Designing a minibinder against Alistipes cysteine dioxygenase

The target, cysteine dioxygenase from Alistipes, has this sequence: MFRRSRGLRGFLLRPAGDEHPLTAFDDYSATAYRRTYLGRSPETGWEAIVMSWQEGNRTSIHAHPQFAGYHFADGTFRLEIFEPAAGGAARLTESAVVEGPCAFFAVGAPGRFDNHIHRITCLSDTGHSLHVYSDDALRGEVYREE

The starting design, a 70-residue minibinder, reads: MKRVRLTLKVRMINPETGEEKEETFVRVVEVPDEVAEMLQEGAKGMKNRLREVADKLKGHEYEVSAEILD

Modelled complex:
């Protein structure tokens, strides 16, 4: 039985590097982050998206398909990790503020869309991230906070 | 169970100076055999896709890979 990953610290990686931000992706949303869709691999259906953030942009509490990989190229973000709770709710288990550049990998159960429950909030004026998913990320389950 | 090395490689070019920077992020995970094969195939397909859309990445090059270690 494959175990789901739950911990932020097990997946967050920091480079010894410098910042070369995705700032040319400068079409932002005042109320939610902006997705620039890069498409799906025709062979496997894995998808890639660039996300452009302004201060206060915040995702839902949501889950993912089996594989998720993120590169936070620049900006400062609050990353919140959740575990499922009763009645379609999720319980906060970990919160961290991170500054790009950094990366994060999560590997969960195949064929499911309830892996790696998180919420991301942009804390800086702008921020940018590249996201790679093994399937359509918009199928990820959405939760309310307990 | 198999061990899989997941790699994200990012190469960036400052368009004003021509300066190049490369960063590599690595994580090893332990997963069932079926998952390891899916990761390897998925990462290979995404490497090809990211090459196909390199112009949309505005000077950045991204490569995701998965290598089975066992």
């Amino acid at each position: 039985m494959f175990r789901r990953s739950r911990g932020l610290r097990g997946f967050l990686l920091r480079p010894a590097g410098d910042e070369h931000p995705l700032t040319a992706f400068d079409d932002y949303s005042a109320t939610a982050y902006r997705r620039t869709y890069l498409g799906r691999s025709p062979e496997t259906g894995w998808e890639a998206i660039v996300m452009s953030w302004q201060e206060g942009n915040r995702t839902s509490i949501h889950a993912h398909p089996q594989f998720a990989g993120y590169h936070f190229a620049d900006g400062t973000f609050r990353l919140e990790i959740f575990e499922p709770a009763a009645g379609g709710a999720a319980r906060l288990t970990e919160s961290a503020v991170v500054e790009g550049p950094c990366a994060f990998f999560a590997v969960g159960a195949p064929g499911r869309f309830d892996n790696h429950i998180h919420r991301i909030t942009c804390l800086s004026d702008t921020g940018h991230s590249l996201h790679v998913y093994s399937d359509d990320a918009l199928r990820g389950e959405v939760y309310r906070e307990e | 169970m198999k061990r899989v090395r997941l790699t994200l490689k990012v190469r960036m070019i400052n368009p004003e100076t021509g300066e190049e920077k490369e960063e590599t992020f690595v994580r090893v995970v332990e997963v069932p055999d079926e998952v390891a094969e899916m990761l390897q195939e998925g990462a290979k397909g995404m490497k090809n896709r990211l090459r196909e859309v390199a112009d949309k990445l505005k000077g950045h090059e991204y490569e995701v890979s998965a290598e089975i270690l066992d």

The site is a face of target strands that carries Leu38, Trp46, Phe67, His71, Phe105 and Val132, with loops at its edges. The binder meets it with a helix and three strands. All structures and outcomes here are computed predictions rather than measurements. Each candidate is made from the current lead, initially the starting design, and compared with it.

1. Q: Does alanine in place of Phe25, on the binder's second strand, leave predicted affinity intact? A: No, predicted affinity drops sharply. The phenylalanine lies against target His71, Cys102 and Ala103, whereas alanine reaches only Ala103. A methyl group probably leaves bare much of the surface the ring covered. The change is discarded.

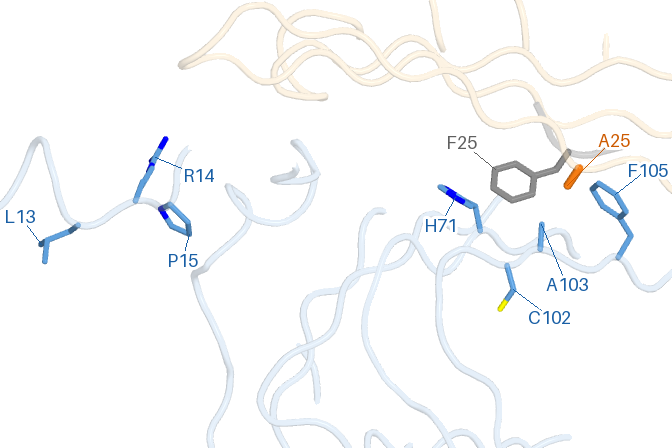
Alanine in place of binder Phe25 near target His71, Cys102 and Ala103, with the old side chain gray, the new one orange and target residues blue. These views use one predicted model apiece and draw its polar contacts as dashes; the text counts only contacts that most of the models share.

2. Q: Is tyrosine in place of Val31, on the binder's second strand, predicted to be deleterious to binding? A: Yes, severely so in the prediction. The valine only grazes target Val107, and with tyrosine the binder cannot be placed reliably. A bulky ring may not fit here, though there are no dependable contacts to confirm it. Valine stays.

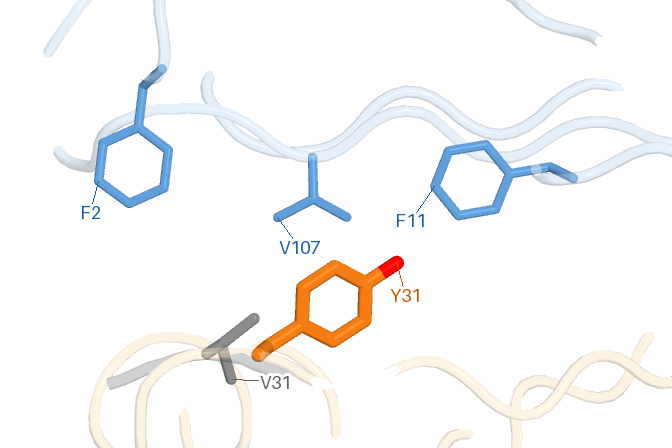
Tyrosine in place of binder Val31, with target Phe2, Phe11 and Val107.

3. Q: With glutamine in place of Glu23 on the second strand and methionine in place of Leu57 on the helix, is the candidate a stronger or weaker predicted binder than the current lead? A: Neither, it is modelled about on par. Glutamine keeps target Pro101, adds Pro15 and hydrogen-bonds to His71. Methionine keeps target Leu38 and adds Val50. Elsewhere, binder Tyr62 gains target Leu22 while binder Val35 loses target Pro110. Extra contacts evidently need not add up to an improvement, and neither change is kept.

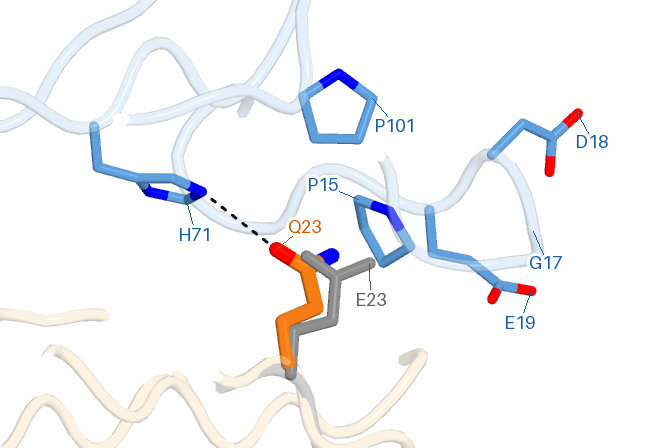
Glutamine in place of binder Glu23, with target Pro15, His71 and Pro101.

4. Q: What would you expect methionine in place of Leu39 on the helix, together with phenylalanine in place of Tyr62 on the third strand, to do to binding? A: Probably weaken it, according to the prediction. Methionine holds target Phe67 and Val107 but lets go of Trp46. Phenylalanine keeps target Leu130 and gains Leu22, but it lacks the hydroxyl that can hydrogen-bond to His71 and loses that residue altogether. Either change could be responsible, and both are dropped.

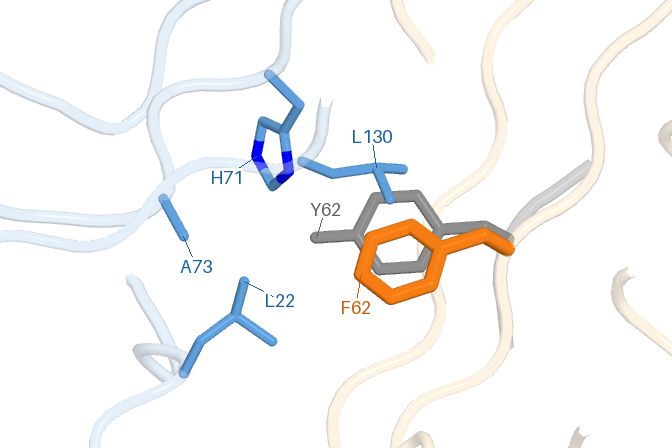
Phenylalanine in place of binder Tyr62, with target Leu22, His71 and Leu130.

5. Q: Say we put isoleucine in place of Val31 on the second strand and tyrosine in place of Ala43 on the helix. Gain, loss, or no real change in predicted binding? A: A large predicted loss. The original residues only brush target Val107 and Trp46, respectively, and the candidate has no trustworthy docked position. Both replacements add bulk, so crowding is plausible but cannot be pinned on either. The current lead stands.

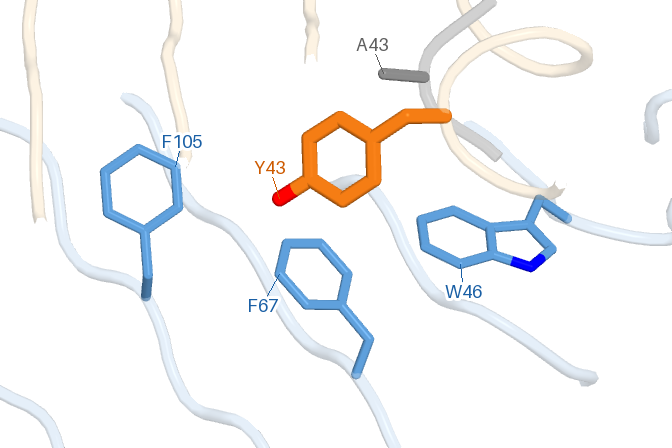
Tyrosine in place of binder Ala43, with target Trp46, Phe67 and Phe105.

6. Q: Is the interaction likely to be reinforced by valine in place of Leu6, on the binder's first strand? A: No, it is predicted to be undermined. Both side chains touch target Phe67 and Phe105, so the contacts do not explain the loss. The shorter, beta-branched valine may fit less snugly against these rings. Leucine stays.

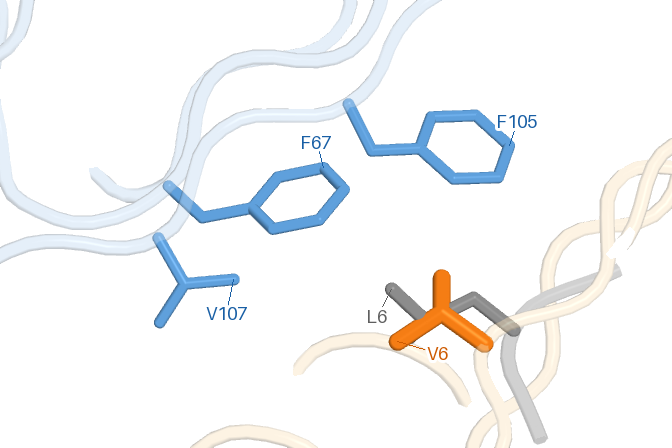
Valine in place of binder Leu6, with target Phe67, Phe105 and Val107.

7. Q: Do histidine in place of Asn14 on the first strand and phenylalanine in place of Leu39 on the helix leave predicted affinity intact? A: No, predicted affinity falls. Position 14 merely trades a glancing touch on target His20 for one on target Glu19. Phenylalanine retains target Trp46, Phe67 and Val107 and adds Gln66, while binder Glu23 slips off target Pro101. The contacts offer no clear cause, and the pair is set aside.

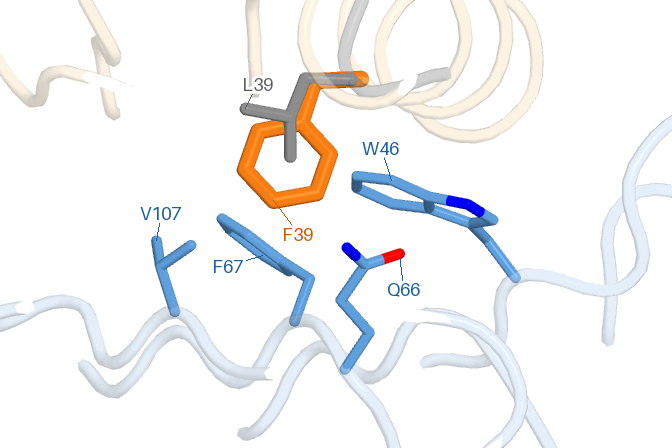
Phenylalanine in place of binder Leu39, with target Trp46, Gln66, Phe67 and Val107.

8. Q: Are phenylalanine in place of Leu6 on the first strand and isoleucine in place of Val53 on the helix expected to be deleterious to binding? A: Yes, the pair is predicted to be deleterious. The ring adds target Val107 to Phe67 and Phe105, and isoleucine rests against target Leu38, which valine scarcely reached. The added contacts do not account for the loss, although larger side chains can strain an existing fit. Neither is adopted.

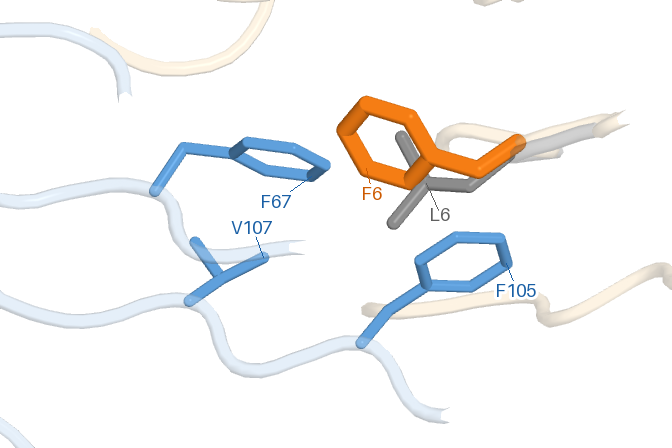
Phenylalanine in place of binder Leu6, with target Phe67, Phe105 and Val107 and the old binder laid onto the new pose.

9. Q: With valine in place of Leu6 on the first strand and valine in place of Pro32 in a binder loop, is the candidate predicted to be stronger or weaker than the current lead? A: Much weaker in the prediction. Leu6 had touched target Phe67 and Phe105, and now the whole placement is uncertain. Valine at position 6 alone cost less, which implicates the loop change. Pro32 has no lasting target contact, but its rigid ring may shape the turn into the helix. Both changes are rejected.

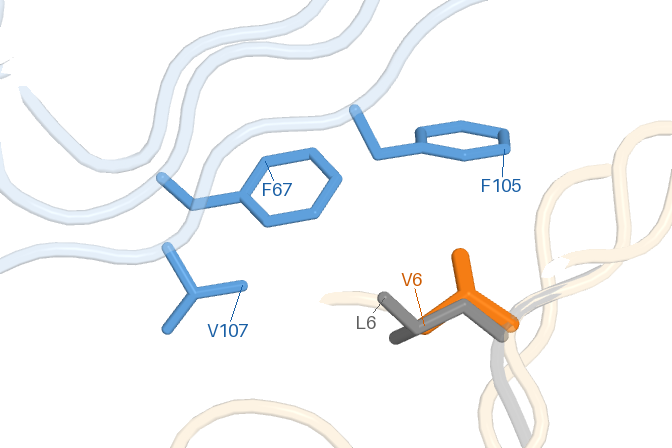
Valine in place of binder Leu6, shown with target Phe67, Phe105 and Val107.

10. Q: What would you expect lysine in place of Leu57, at the end of the binder's helix, to do to binding? A: Weaken it greatly, the prediction says. Leucine sits against target Leu38, and with lysine no reliable complex emerges. Methionine was tolerated here in candidate 3, so the likely trouble is a charge pressed into a hydrophobic contact. Leucine remains.

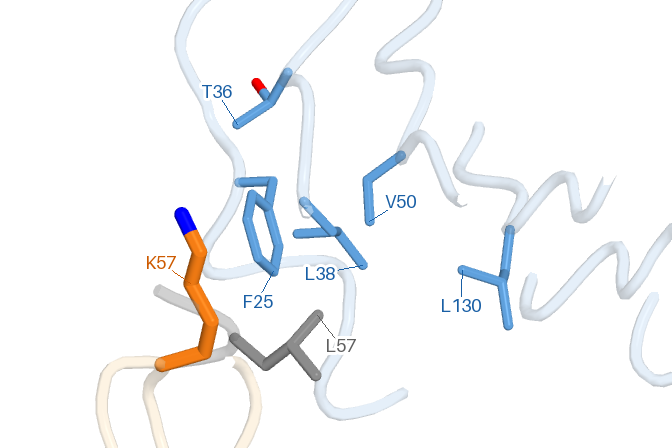
Lysine in place of binder Leu57, with target Leu38, Val50 and Leu130.

11. Q: Say we put isoleucine in place of Phe25 on the second strand and glutamate in place of Tyr62 on the third. Gain, loss, or no real change in predicted binding? A: A heavy predicted loss. Both original rings touch target His71, with the phenylalanine also covering Cys102 and Ala103 and the tyrosine covering Leu130. Without them, the binder's position is unresolved. Losing two flat surfaces and adding a charge plausibly explains this, though the effects cannot be separated. Both rings stay.

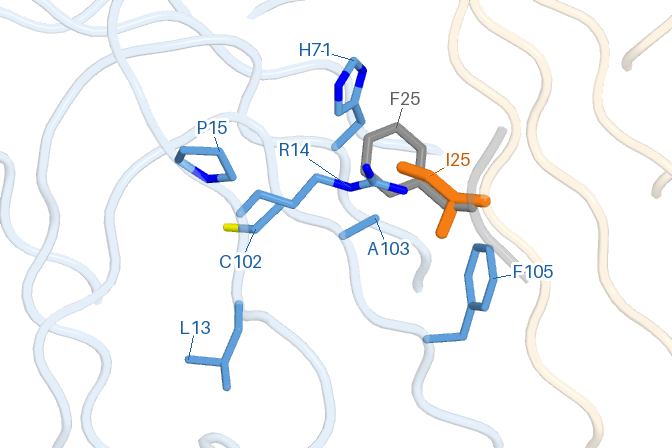
Isoleucine in place of binder Phe25, with target His71, Cys102 and Ala103.

12. Q: Is the interaction likely to be reinforced by serine in place of Met12, on the binder's first strand? A: Yes, it is predicted to be reinforced. Methionine makes no consistent target contact, whereas serine hydrogen-bonds to target His20. A small hydroxyl side chain seems to suit this polar loop better than a long, greasy one. This candidate becomes the current lead.

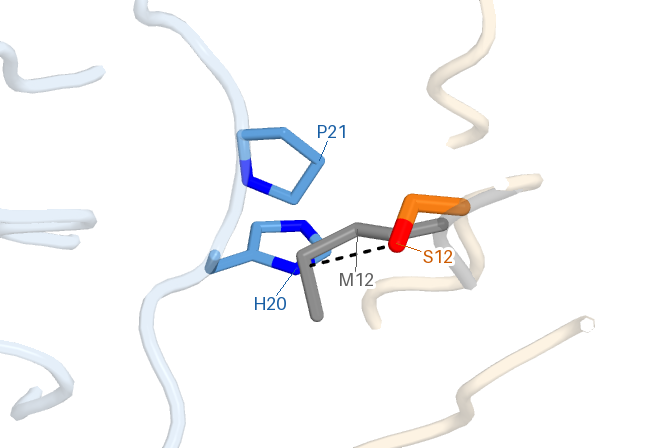
Serine in place of binder Met12, with target His20 and Pro21.

13. Q: Do tryptophan in place of Met46 and methionine in place of Arg49, both on the binder's helix, leave predicted affinity intact? A: Predicted affinity actually increases. Binder position 46 keeps target Trp46 and Val132 and trades Glu47 and Ala48 for Phe67, Ala68, Gly69 and Phe105. Met49 gives up the arginine's hydrogen bond to the backbone of target Leu38, keeps Arg40 and Ser41, and spreads onto Trp46, Glu47, Ala48 and Val132. The binder shifts, moving its Leu6 from target Phe67 and Phe105 to Phe11. Broader nonpolar cover may explain the gain, and both changes enter the current lead.

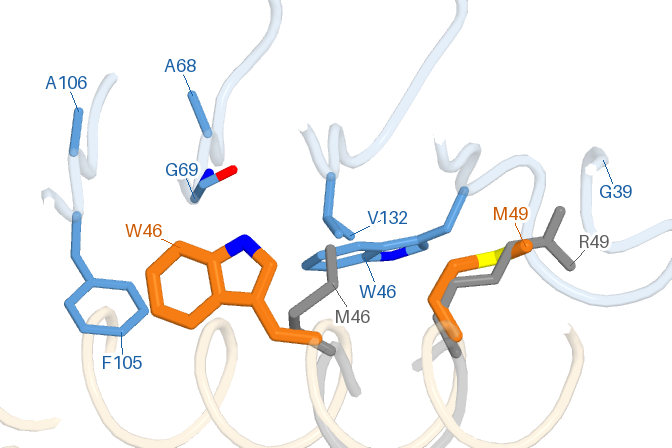
Tryptophan in place of binder Met46 and methionine in place of Arg49, with target Trp46, Gly69, Phe105 and Val132 and the old binder laid onto the new pose.

14. Q: Are glutamate in place of Gly42 and phenylalanine in place of Leu50, both on the helix, expected to be deleterious to binding? A: Yes, they are predicted to be. Glycine hardly meets target Trp46 and Phe67, while glutamate presses against both and Phe105. Position 50 touches target Leu130 and Val132 as before. A carboxylate among aromatic rings may be costly, or the phenylalanine too bulky. A new salt bridge from binder Arg51 to target Glu43 does not rescue the pair, which is dropped.

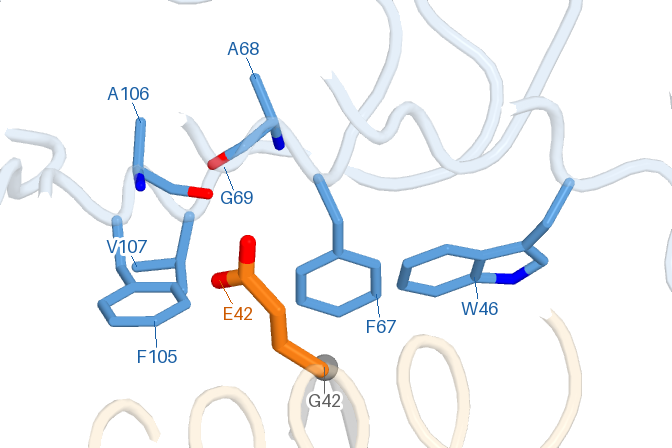
Glutamate in place of binder Gly42, with target Trp46, Phe67 and Phe105.

15. Q: With lysine in place of Leu6 on the first strand and valine in place of Phe25 on the second, is the candidate predicted to be stronger or weaker than the current lead? A: Far weaker in the prediction. Lysine leaves target Phe11 and only skims Phe105. The phenylalanine had spanned target Leu13 to Pro15, His71 and Pro101 to Ala103, but valine holds none of them steadily. The binder shifts, and its Ser12 loses the hydrogen bond to target His20. This fits a need for the ring, though lysine may share the blame. Neither change is kept.

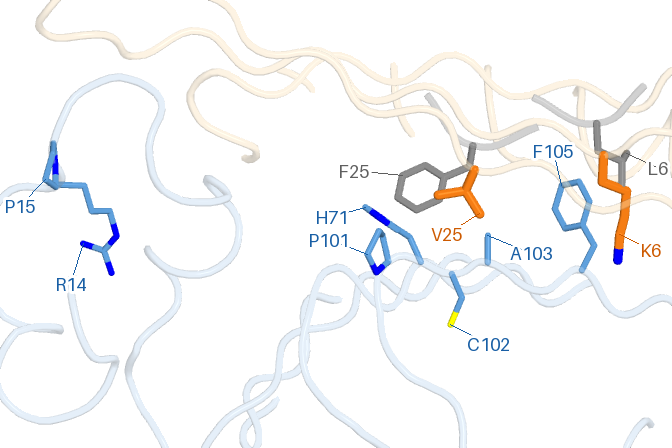
Valine in place of binder Phe25 and lysine in place of Leu6, with target Pro15, His71, Cys102 and Phe105.

16. Q: What would you expect histidine in place of Glu23 on the second strand, with methionine in place of Trp46 on the binder's helix, to do to binding? A: Probably strengthen it, going by the prediction. Glutamate lay by target Pro15, Asp18 and His20. Histidine keeps Pro15, reaches Pro101, and hydrogen-bonds to target Glu19 and the backbone of Ala16 and Gly17. Replacing a negative charge with a hydrogen-bond donor plausibly suits this acidic loop. The restored methionine retains the tryptophan's partners except target Phe67. Neither change is tested alone, and both are kept.

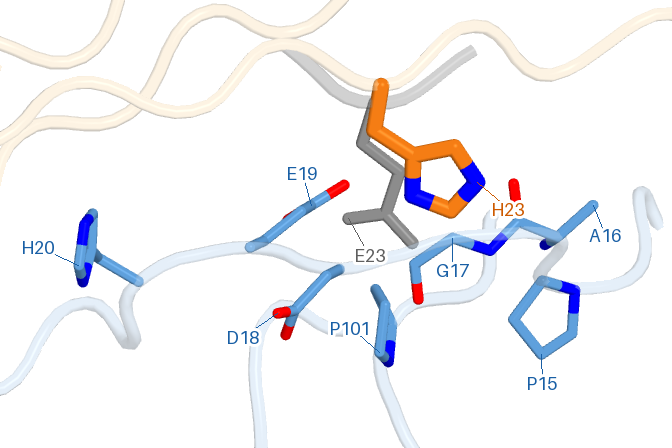
Histidine in place of binder Glu23, with the target loop from Pro15 to His20 and Pro101.

Candidate 16 is the best design overall, with a confidently modelled interface and far better predicted binding than the start. It carries serine in place of Met12, histidine in place of Glu23 and methionine in place of Arg49.

Its sequence is: MKRVRLTLKVRSINPETGEEKEHTFVRVVEVPDEVAEMLQEGAKGMKNMLREVADKLKGHEYEVSAEILD

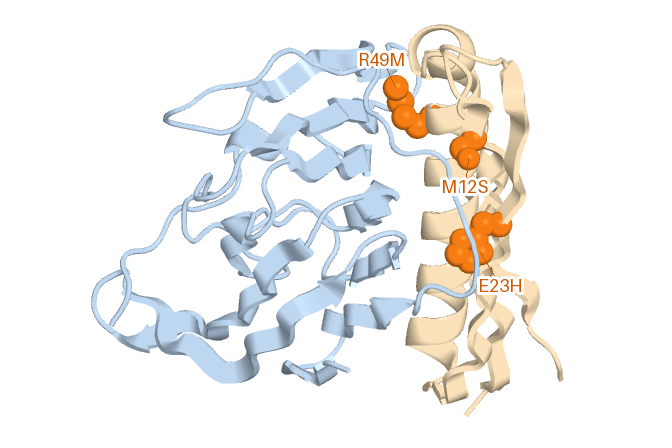
The final complex, with the target pale blue, the binder pale orange and side chains that differ from the start as orange spheres.

What does this target want from a binder? The predictions favor a hydrophobic center with aromatic residues around target His71: binder Phe25 on one hand, and on the other Tyr62 with its hydrogen bond. Along the helix they favor flexible, nonpolar methionines at 46 and 49 over target Trp46 and Val132, with leucines at 39, 50 and 57. Binder Leu6, which ends up against target Phe11, is also best left as leucine. At the target loop from Pro15 to His20, they favor hydrogen-bonding side chains, serine at 12 and histidine at 23.

They disfavor shrinking binder Phe25, putting a charge at 57 and enlarging Val31. With less certainty, since these changes came in pairs, they also disfavor charges at 6, 42 and 62, extra bulk at 43 and the loss of Pro32. Throughout, matching the local shape and chemistry appears to count for more than simply adding contacts.